A binder for this site on the ribosomal subunit interface protein from Microvirga had to cover mixed chemistry: a sheet with small and polar side chains, a loop offering both hydrophobic groups and backbone hydrogen bonds, and a helix where leucines lie among basic residues. All structures and outcomes here were computed, and none was measured at the bench.

Target sequence: MTLTRKPPIAVQSSTVELGTALPEYARTRVQQVAGKYFGDLSGAAVYFSREGASYRCTVNMQMGSLRIVTGEAVGPDCHRAFDGALGKAAKQLRRLKRALRDDKPFKLDKDALLREGLRGT

Starting antibody Fv: VH: QVQLVQSGAEVAKPGTSVKLSCKASGYTFTDSNIQWVKQRPGQGLEWIGTIYVGYGKTGYAQKFQGKATLTADKSSKTVYMHLSSLASEDSAVYYCARWQIVAYGVELYWGQGTSVTVSS VL: DIVMTQSHLSMSTSLGDPVSITCKASQDIDNQVAWYQQKPGQSPRRLIYSAKLRNIGVPDRFTGSGAGTDFTFTISSVQAEDLAVYYCQQEYSLRTTFGGGTKLEIK

Structure prediction before any mutation:
């Protein structure tokens, strides 16, 4: 067995109890968003905290070696704060994908070109 | 624990070149997004460029196009910066830096810096 | 490249007083700005990212605000150890750039 990197998706909070359902939902949704844009998630962190009477969520994601993207939102509960934060992170992933396409890479490996060609993104 | 170890100080003559190194450990090297930053004595930080190792892509500040070239060697887990046509304004400390996701957010790890002195 | 402008090269303040340092981007960069602290002989330390998010271990007296083109970094009550040069950096573009820096001094 070769050593493989397992991308951790950390889901943590400061003073907020999350239960078991929300962390599993968050991990699943992060994986879905990663698969939609690049498919090579190398790490993610989801963090919840109180913001007055509301809740804050921060989502950090890294696809391969690309720059880490951050989404942050406040909502009336953790689920809504997470959905908002993930949406903003996804926006940043889309912008990053467009920037890579428009800033024509000097050298792309052949696997990256094949992946783009197969899906036509 | 991410660690970036840079090569030692360089003294070079004008018109020559130098190759600086930044050896990475504590993470999967192909996940590297290593940025390089210049700082002349008593002056501010200047971004030189970034190498995205897994994608084999580099980006440079306009000022450093043709001056700096970033490369990576996956077997030694080392990123290199080649500086060409050295002049006195190239005398500076050069840092490499890398971003890492941690449980509560993102951390930035810096190399210790490499001093380059260009003198005749 | 996106130009980040810090209009003040230096600022003087008294211990315990608030101070605000500004940074202006040459184009809309959403909230994609970070703030760094650099003390003499040391590597820069990132304090704020995404305009207002504090890095781990950064004291509450450090805050950031702004969006679009105008960004502010604030120290609510300056301590002796806060004497440093502060830089903004835009992370909107793949070709990231720093502001020129603002040195904080005590009167």

Numbering is sequential along each chain. Antibody residues carry VH or VL, and residues without a prefix belong to the target. In the starting model, CDR-H3 lay on the sheet, CDR-H1 and CDR-H2 met the loop around L66, and CDR-L3 reached from R67 to the helix.

The first design, VL L94→V + VL R95→H, altered a CDR-L3 leucine resting on A99 and L100 and an arginine paired with D103. It was predicted to bind more weakly and was dropped. Valine only grazed L96, and histidine held no steady contact. Shorter reach and the lost salt bridge probably outweighed new packing by VH Y55 and VH W99.

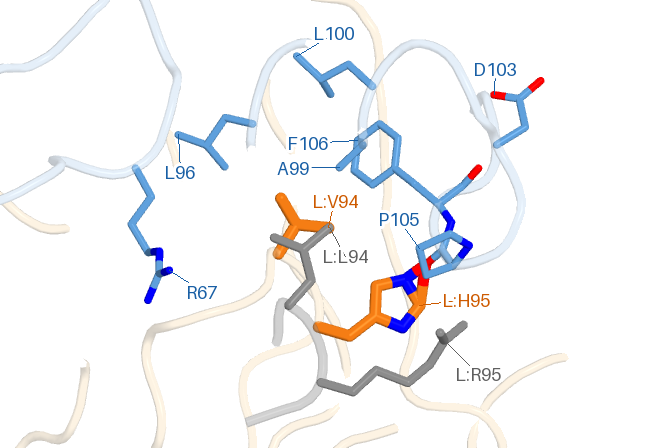
VL L94→V + VL R95→H near target A99, L100 and D103, with old side chains gray, new ones orange and the target blue. Each close-up shows one of several predicted models, with close polar atoms joined by dashes; the description keeps to bonds found in a majority of the models.

In CDR-H3, VH Q100→E + VH L108→I replaced a glutamine that brushed I68 and a leucine with no steady target contact. Predicted binding was improved, and this became the working design. Neither new residue added a contact, and VH I101 lost G43, so the contacts did not explain the gain.

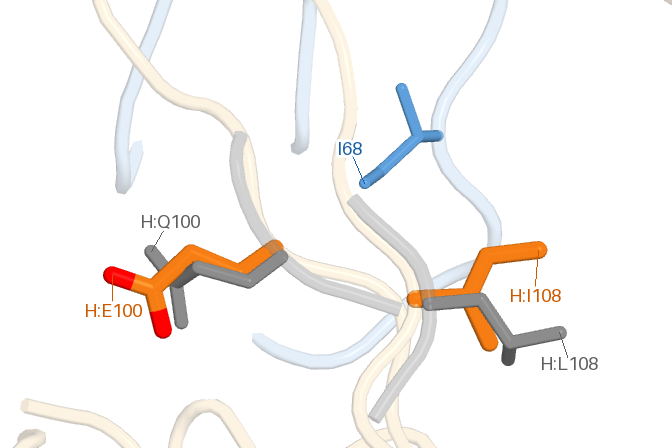
VH Q100→E + VH L108→I, with target I68.

VH R98→W + VL S93→T changed an arginine at the fringe of Q62 and a serine with a backbone hydrogen bond to R67. The pair was predicted to be tolerated, without benefit, and was not kept. Tryptophan made no steady contact and threonine lost the bond, perhaps offset by new CDR-H1 contacts with S42 and S65.

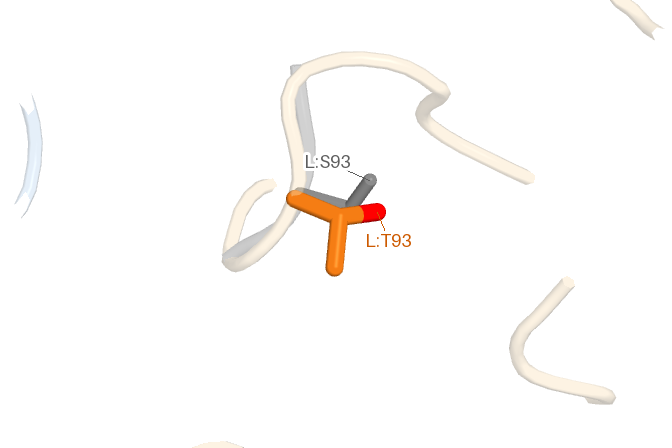
VL S93→T, with no target residue near enough to be drawn.

Next came VH Y52→W + VL L94→P. The CDR-H2 tyrosine had packed on L66 and F106, and the leucine on A99, L100 and F106. The modelled interface deteriorated. Proline still met the helix, but tryptophan only skimmed S65, and the pose shifted, breaking backbone hydrogen bonds to Q62 and S65. The larger ring may have fitted poorly, or proline may have distorted CDR-L3.

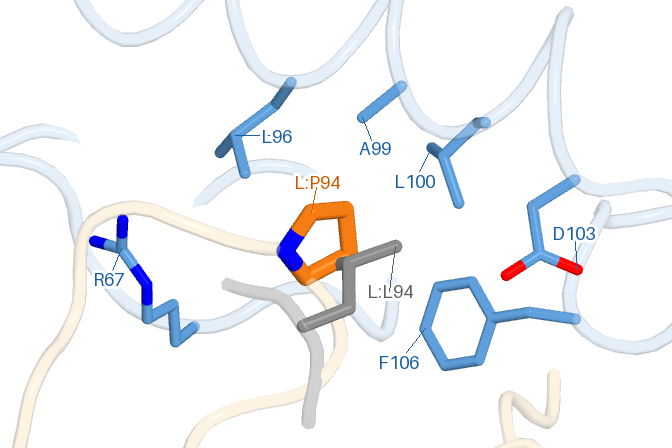
VL L94→P beside target L96, A99, L100 and F106.

VL Q32→A + VL Y92→L removed a CDR-L1 glutamine lightly touching Q92 and R95 and a CDR-L3 tyrosine packed against R95. This was predicted to be severely damaging, and no reliable pose emerged. An aromatic face suits arginine's flat guanidinium group, so the tyrosine was the likelier loss, though it was never changed alone.

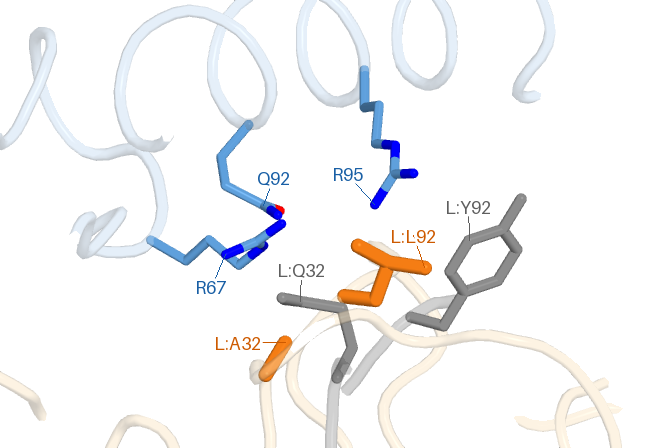
VL Y92→L + VL Q32→A, with target R67, Q92 and R95.

VH Y52→I + VH W99→N + VL K52→R involved the tyrosine on L66 and F106, a tryptophan grazing I68, and a CDR-L2 lysine paired with E72. The result was predicted to bind more tightly and became the working design. Isoleucine kept both hydrophobic partners and added S65, while the VH N33 hydrogen bond moved from the L66 backbone to that of S65. Asparagine stayed peripheral, and arginine preserved the salt bridge despite lying near the like charge of R56. A compact side chain may have seated the target loop better, but the three mutations shared the credit.

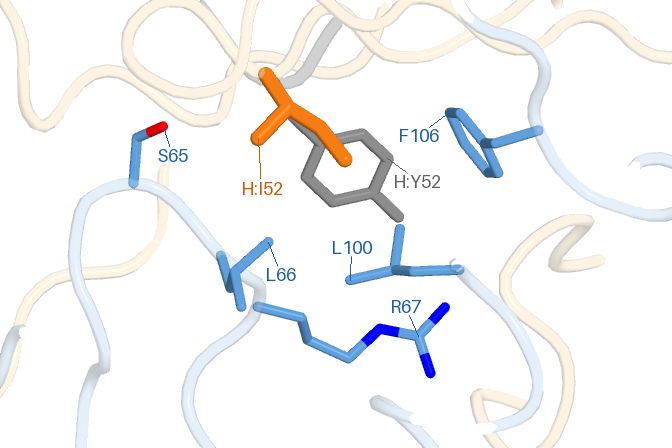
VH Y52→I among target S65, L66 and F106.

With VH V53→K + VH V102→H + VL S93→T, two valines in slight contact with S65 and A45, respectively, were exchanged along with the serine bonded to R67. The design was inferior by the score. Lysine and histidine stayed marginal, threonine kept the bond, and VH D31 lost its salt bridge to R5. Since the threonine had been tolerated before, the valine replacements were the stronger suspects.

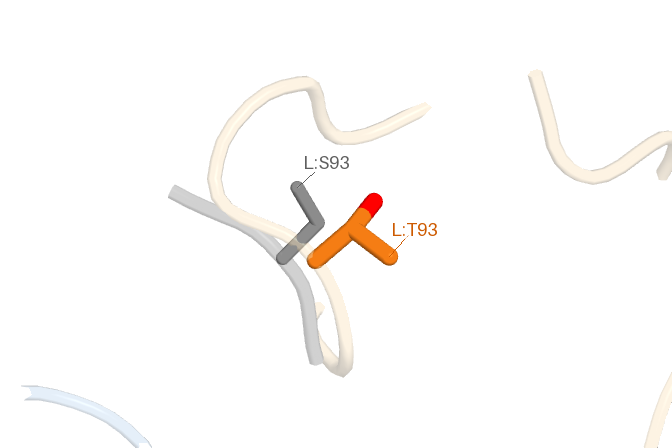
VL S93→T, shown without target residues because none lay close enough.

VH S32→Y + VH G54→A + VH G56→S enlarged three small residues. The serine had brushed S65, VH G54 had formed a backbone hydrogen bond to it, and VH G56 had skirted L108 and D109. Predicted binding was sharply reduced. The pose moved, none of the new residues held a contact, and VH I52 left L66. Glycine allows backbone angles that other residues resist, which this CDR-H2 turn may have needed.

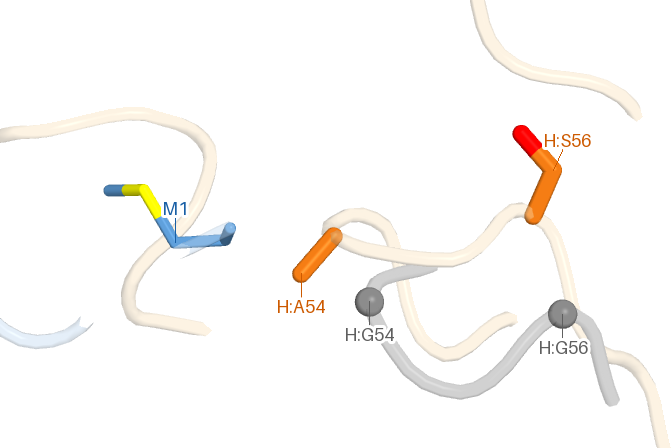
VH G54→A + VH G56→S, with the old binder laid onto the new pose and target M1 drawn.

In VH T30→L + VH K57→G + VH R98→E, the lysine had packed on L100, while the threonine and arginine had only edged S65 and Q62, respectively. Predicted binding was essentially unchanged, so the working design stood. Leucine stayed marginal, glycine grazed K107 and L108, and glutamate made no steady contact. Tolerance of both tryptophan and glutamate suggested that VH position 98 contributed little.

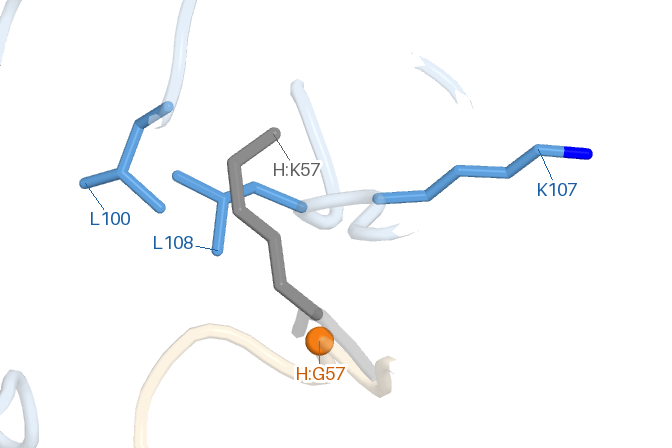
VH K57→G near target L100, K107 and L108.

VH A103→G + VL Q32→N shortened two lightly engaged residues, the alanine near Q12, A45 and Y47 and the glutamine near Q92 and R95. The score was about level, and neither was retained. Glycine remained peripheral, and asparagine hydrogen-bonded to Q92, a gain possibly cancelled by losses such as the VH Y55 bond to D40.

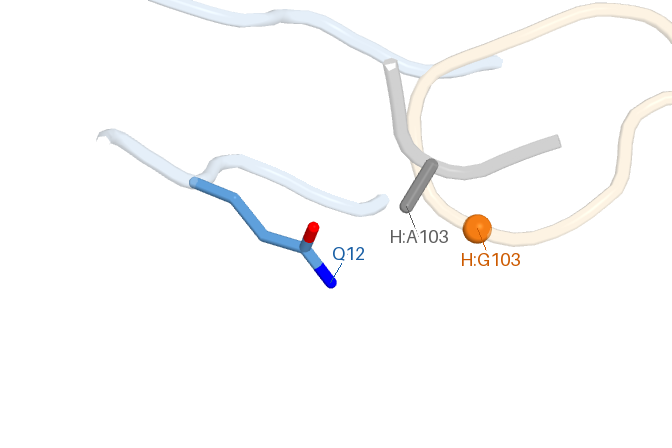
VH A103→G, with target Q12.

VH N33→G + VH I52→R + VL D30→I took out the asparagine bonded to the S65 backbone, the isoleucine on S65, L66 and F106, and an aspartate then loosely adjoining K91, Q92 and R95. The modelled interface deteriorated drastically, leaving no credible pose. Placing a charge on a hydrophobic patch was a plausible cause, as was removing an acid beside a basic helix.

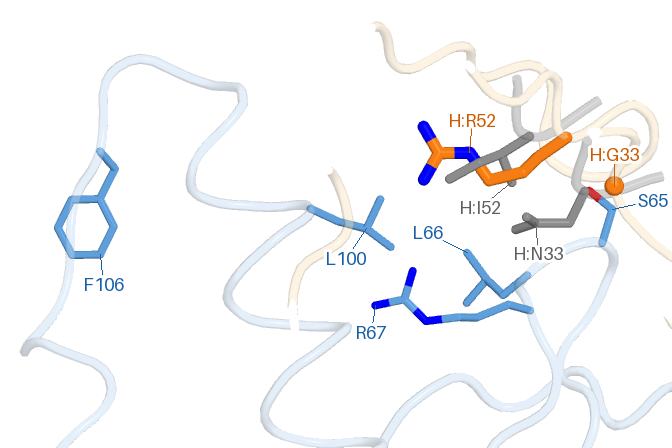
VH I52→R + VH N33→G around target S65, L66 and F106.

VH K57→I + VH G59→L + VH N99→W replaced the lysine on L100, a glycine just reaching P105 and F106, and the asparagine near I68. Weaker binding was predicted. Both new aliphatic residues packed on P105, isoleucine also met K107, and CDR-H2 gained backbone hydrogen bonds to F106 and L108, while tryptophan still only grazed I68. However, VH T50 and VH I52 lost F106 and the R5 salt bridge broke, so the new contacts may have displaced better ones.

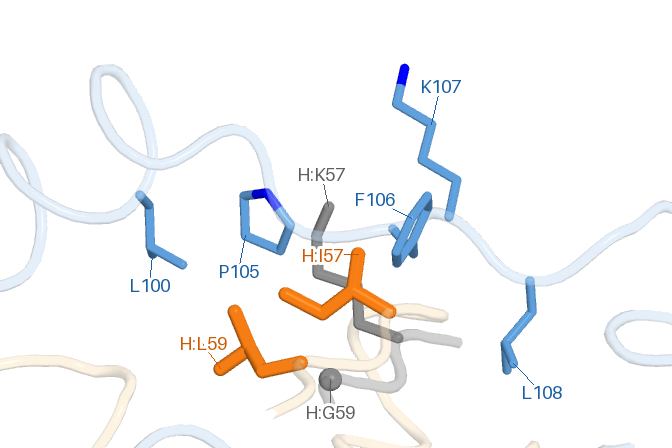
VH K57→I + VH G59→L beside target L100, P105, F106 and K107.

VH N33→L + VH Y104→N exchanged the asparagine bonded to S65 and a CDR-H3 tyrosine lying on Y47. The mutations were predicted to be neutral and were not carried forward. Leucine packed on L66 and R67, apparently compensating for the hydrogen bond, and asparagine still reached Y47, suggesting that a ring was not essential there.

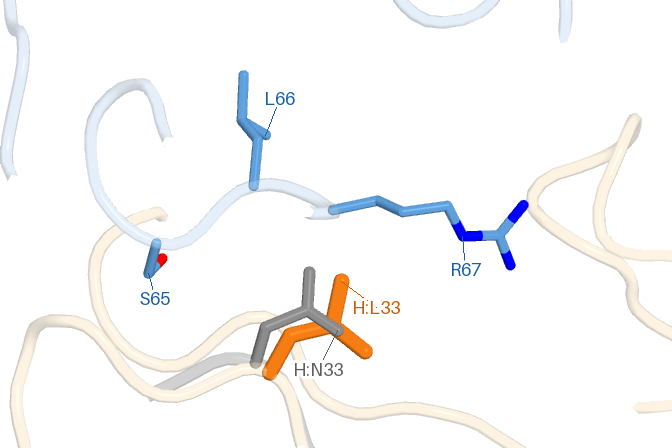
VH N33→L against target S65, L66 and R67.

VH A103→E + VH V106→L altered the alanine at the sheet's edge and a valine packed on N60 and I68. Predicted binding stayed about the same, and the working design was kept. Glutamate merely brushed Q12, while leucine retained both of valine's partners, as one might expect of a similar aliphatic group.

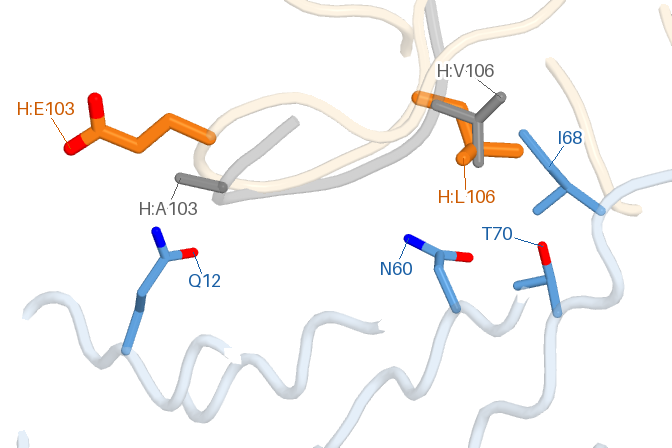
VH V106→L + VH A103→E, with target Q12, N60 and I68.

VH G54→A + VL L94→M revisited the glycine bonded to S65 and the leucine, by then packed on L96, L100, P105 and F106. The design was far inferior by the score. Alanine lost the hydrogen bond, and methionine kept only L96 and F106. Both designs containing this alanine fared very badly, which implicated the glycine's backbone geometry, although poorer helix packing could have contributed.

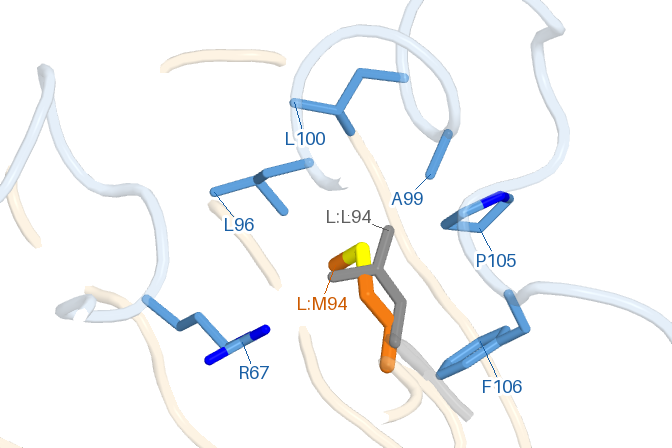
VL L94→M near target L96, L100, P105 and F106.

VH G105→T + VL T96→S changed a CDR-H3 glycine barely reaching N60 and a CDR-L3 threonine without steady target contact. The pair was predicted to be advantageous and entered the working design. Neither residue made a new contact itself, but neighbouring VH Y104 gained a backbone hydrogen bond to N60. The new threonine may have steadied CDR-H3, and the gain came despite loss of the R5 salt bridge.

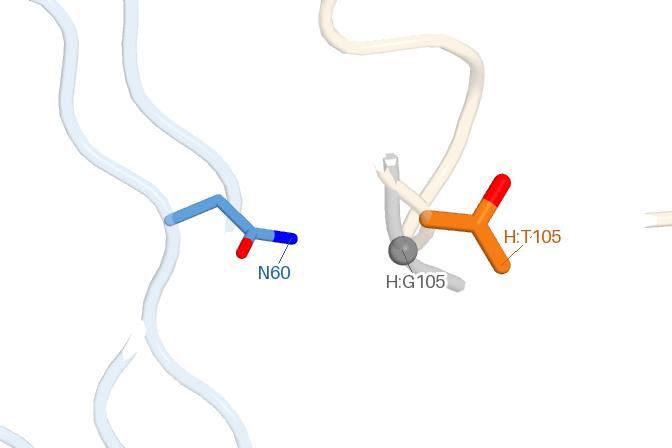
VH G105→T next to target N60.

VH I101→R + VH Y104→L + VL S93→A replaced the isoleucine on N60, M61 and I68, the tyrosine engaging Y47 and N60, and the serine bonded to R67. Predicted binding fell steeply and the pose shifted. Arginine only skimmed Q62, leucine moved to A10, and alanine lost the R67 bond. Because other replacements of the tyrosine and serine had been tolerated, a charge at the isoleucine's packing site seemed the likeliest cause.

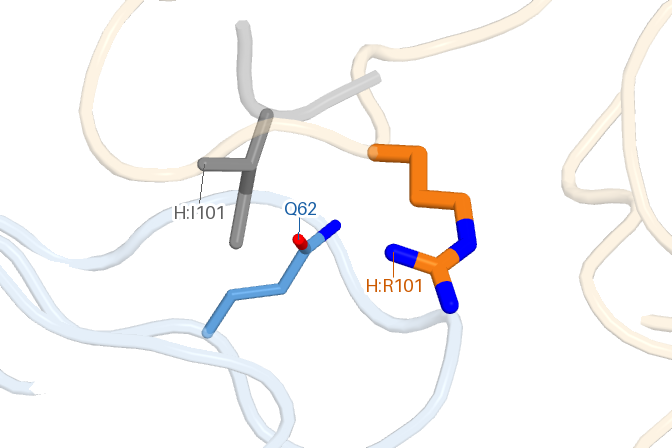
VH I101→R near target Q62, with the old binder laid onto the new pose.

The best design overall carried VH Y52→I + VH W99→N + VH Q100→E + VH G105→T + VH L108→I + VL K52→R + VL T96→S. It was predicted to bind far more tightly than the start, with a confidently modelled interface.

Final sequence: VH: QVQLVQSGAEVAKPGTSVKLSCKASGYTFTDSNIQWVKQRPGQGLEWIGTIIVGYGKTGYAQKFQGKATLTADKSSKTVYMHLSSLASEDSAVYYCARNEIVAYTVEIYWGQGTSVTVSS VL: DIVMTQSHLSMSTSLGDPVSITCKASQDIDNQVAWYQQKPGQSPRRLIYSARLRNIGVPDRFTGSGAGTDFTFTISSVQAEDLAVYYCQQEYSLRSTFGGGTKLEIK

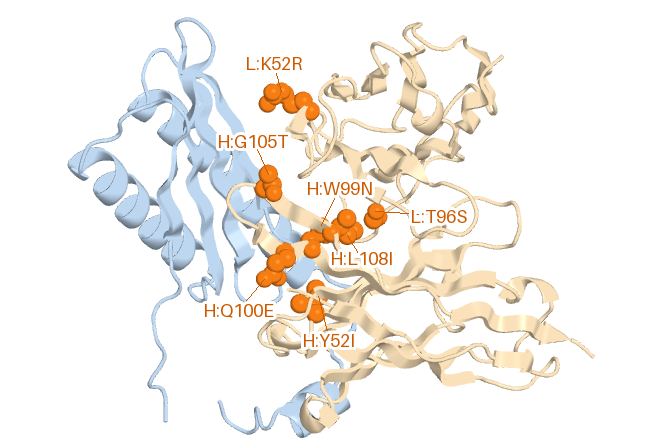
The final complex, with the target pale blue, the binder pale orange and side chains differing from the start as orange spheres.

Although no mutation was tested alone, the predictions favored aliphatic side chains at VH 101 and VH 106 over N60 and I68, with a backbone hydrogen bond from VH 104 to N60. Around S65 and L66 they favored isoleucine at VH 52, glycine at VH 54, and either asparagine or leucine at VH 33. The helix was best served by tyrosine at VL 92 against R95, leucine at VL 94 near A99, and an acid at VL 30 facing K91, while CDR-L3 held R67 through backbone hydrogen bonds and a basic VL 52 paired with E72. VH 98 and VH 103 were permissive. The changes to avoid, on these predictions, were arginine at the hydrophobic anchors, added bulk in the CDR-H2 turn, and replacement of VL Y92 or VL L94.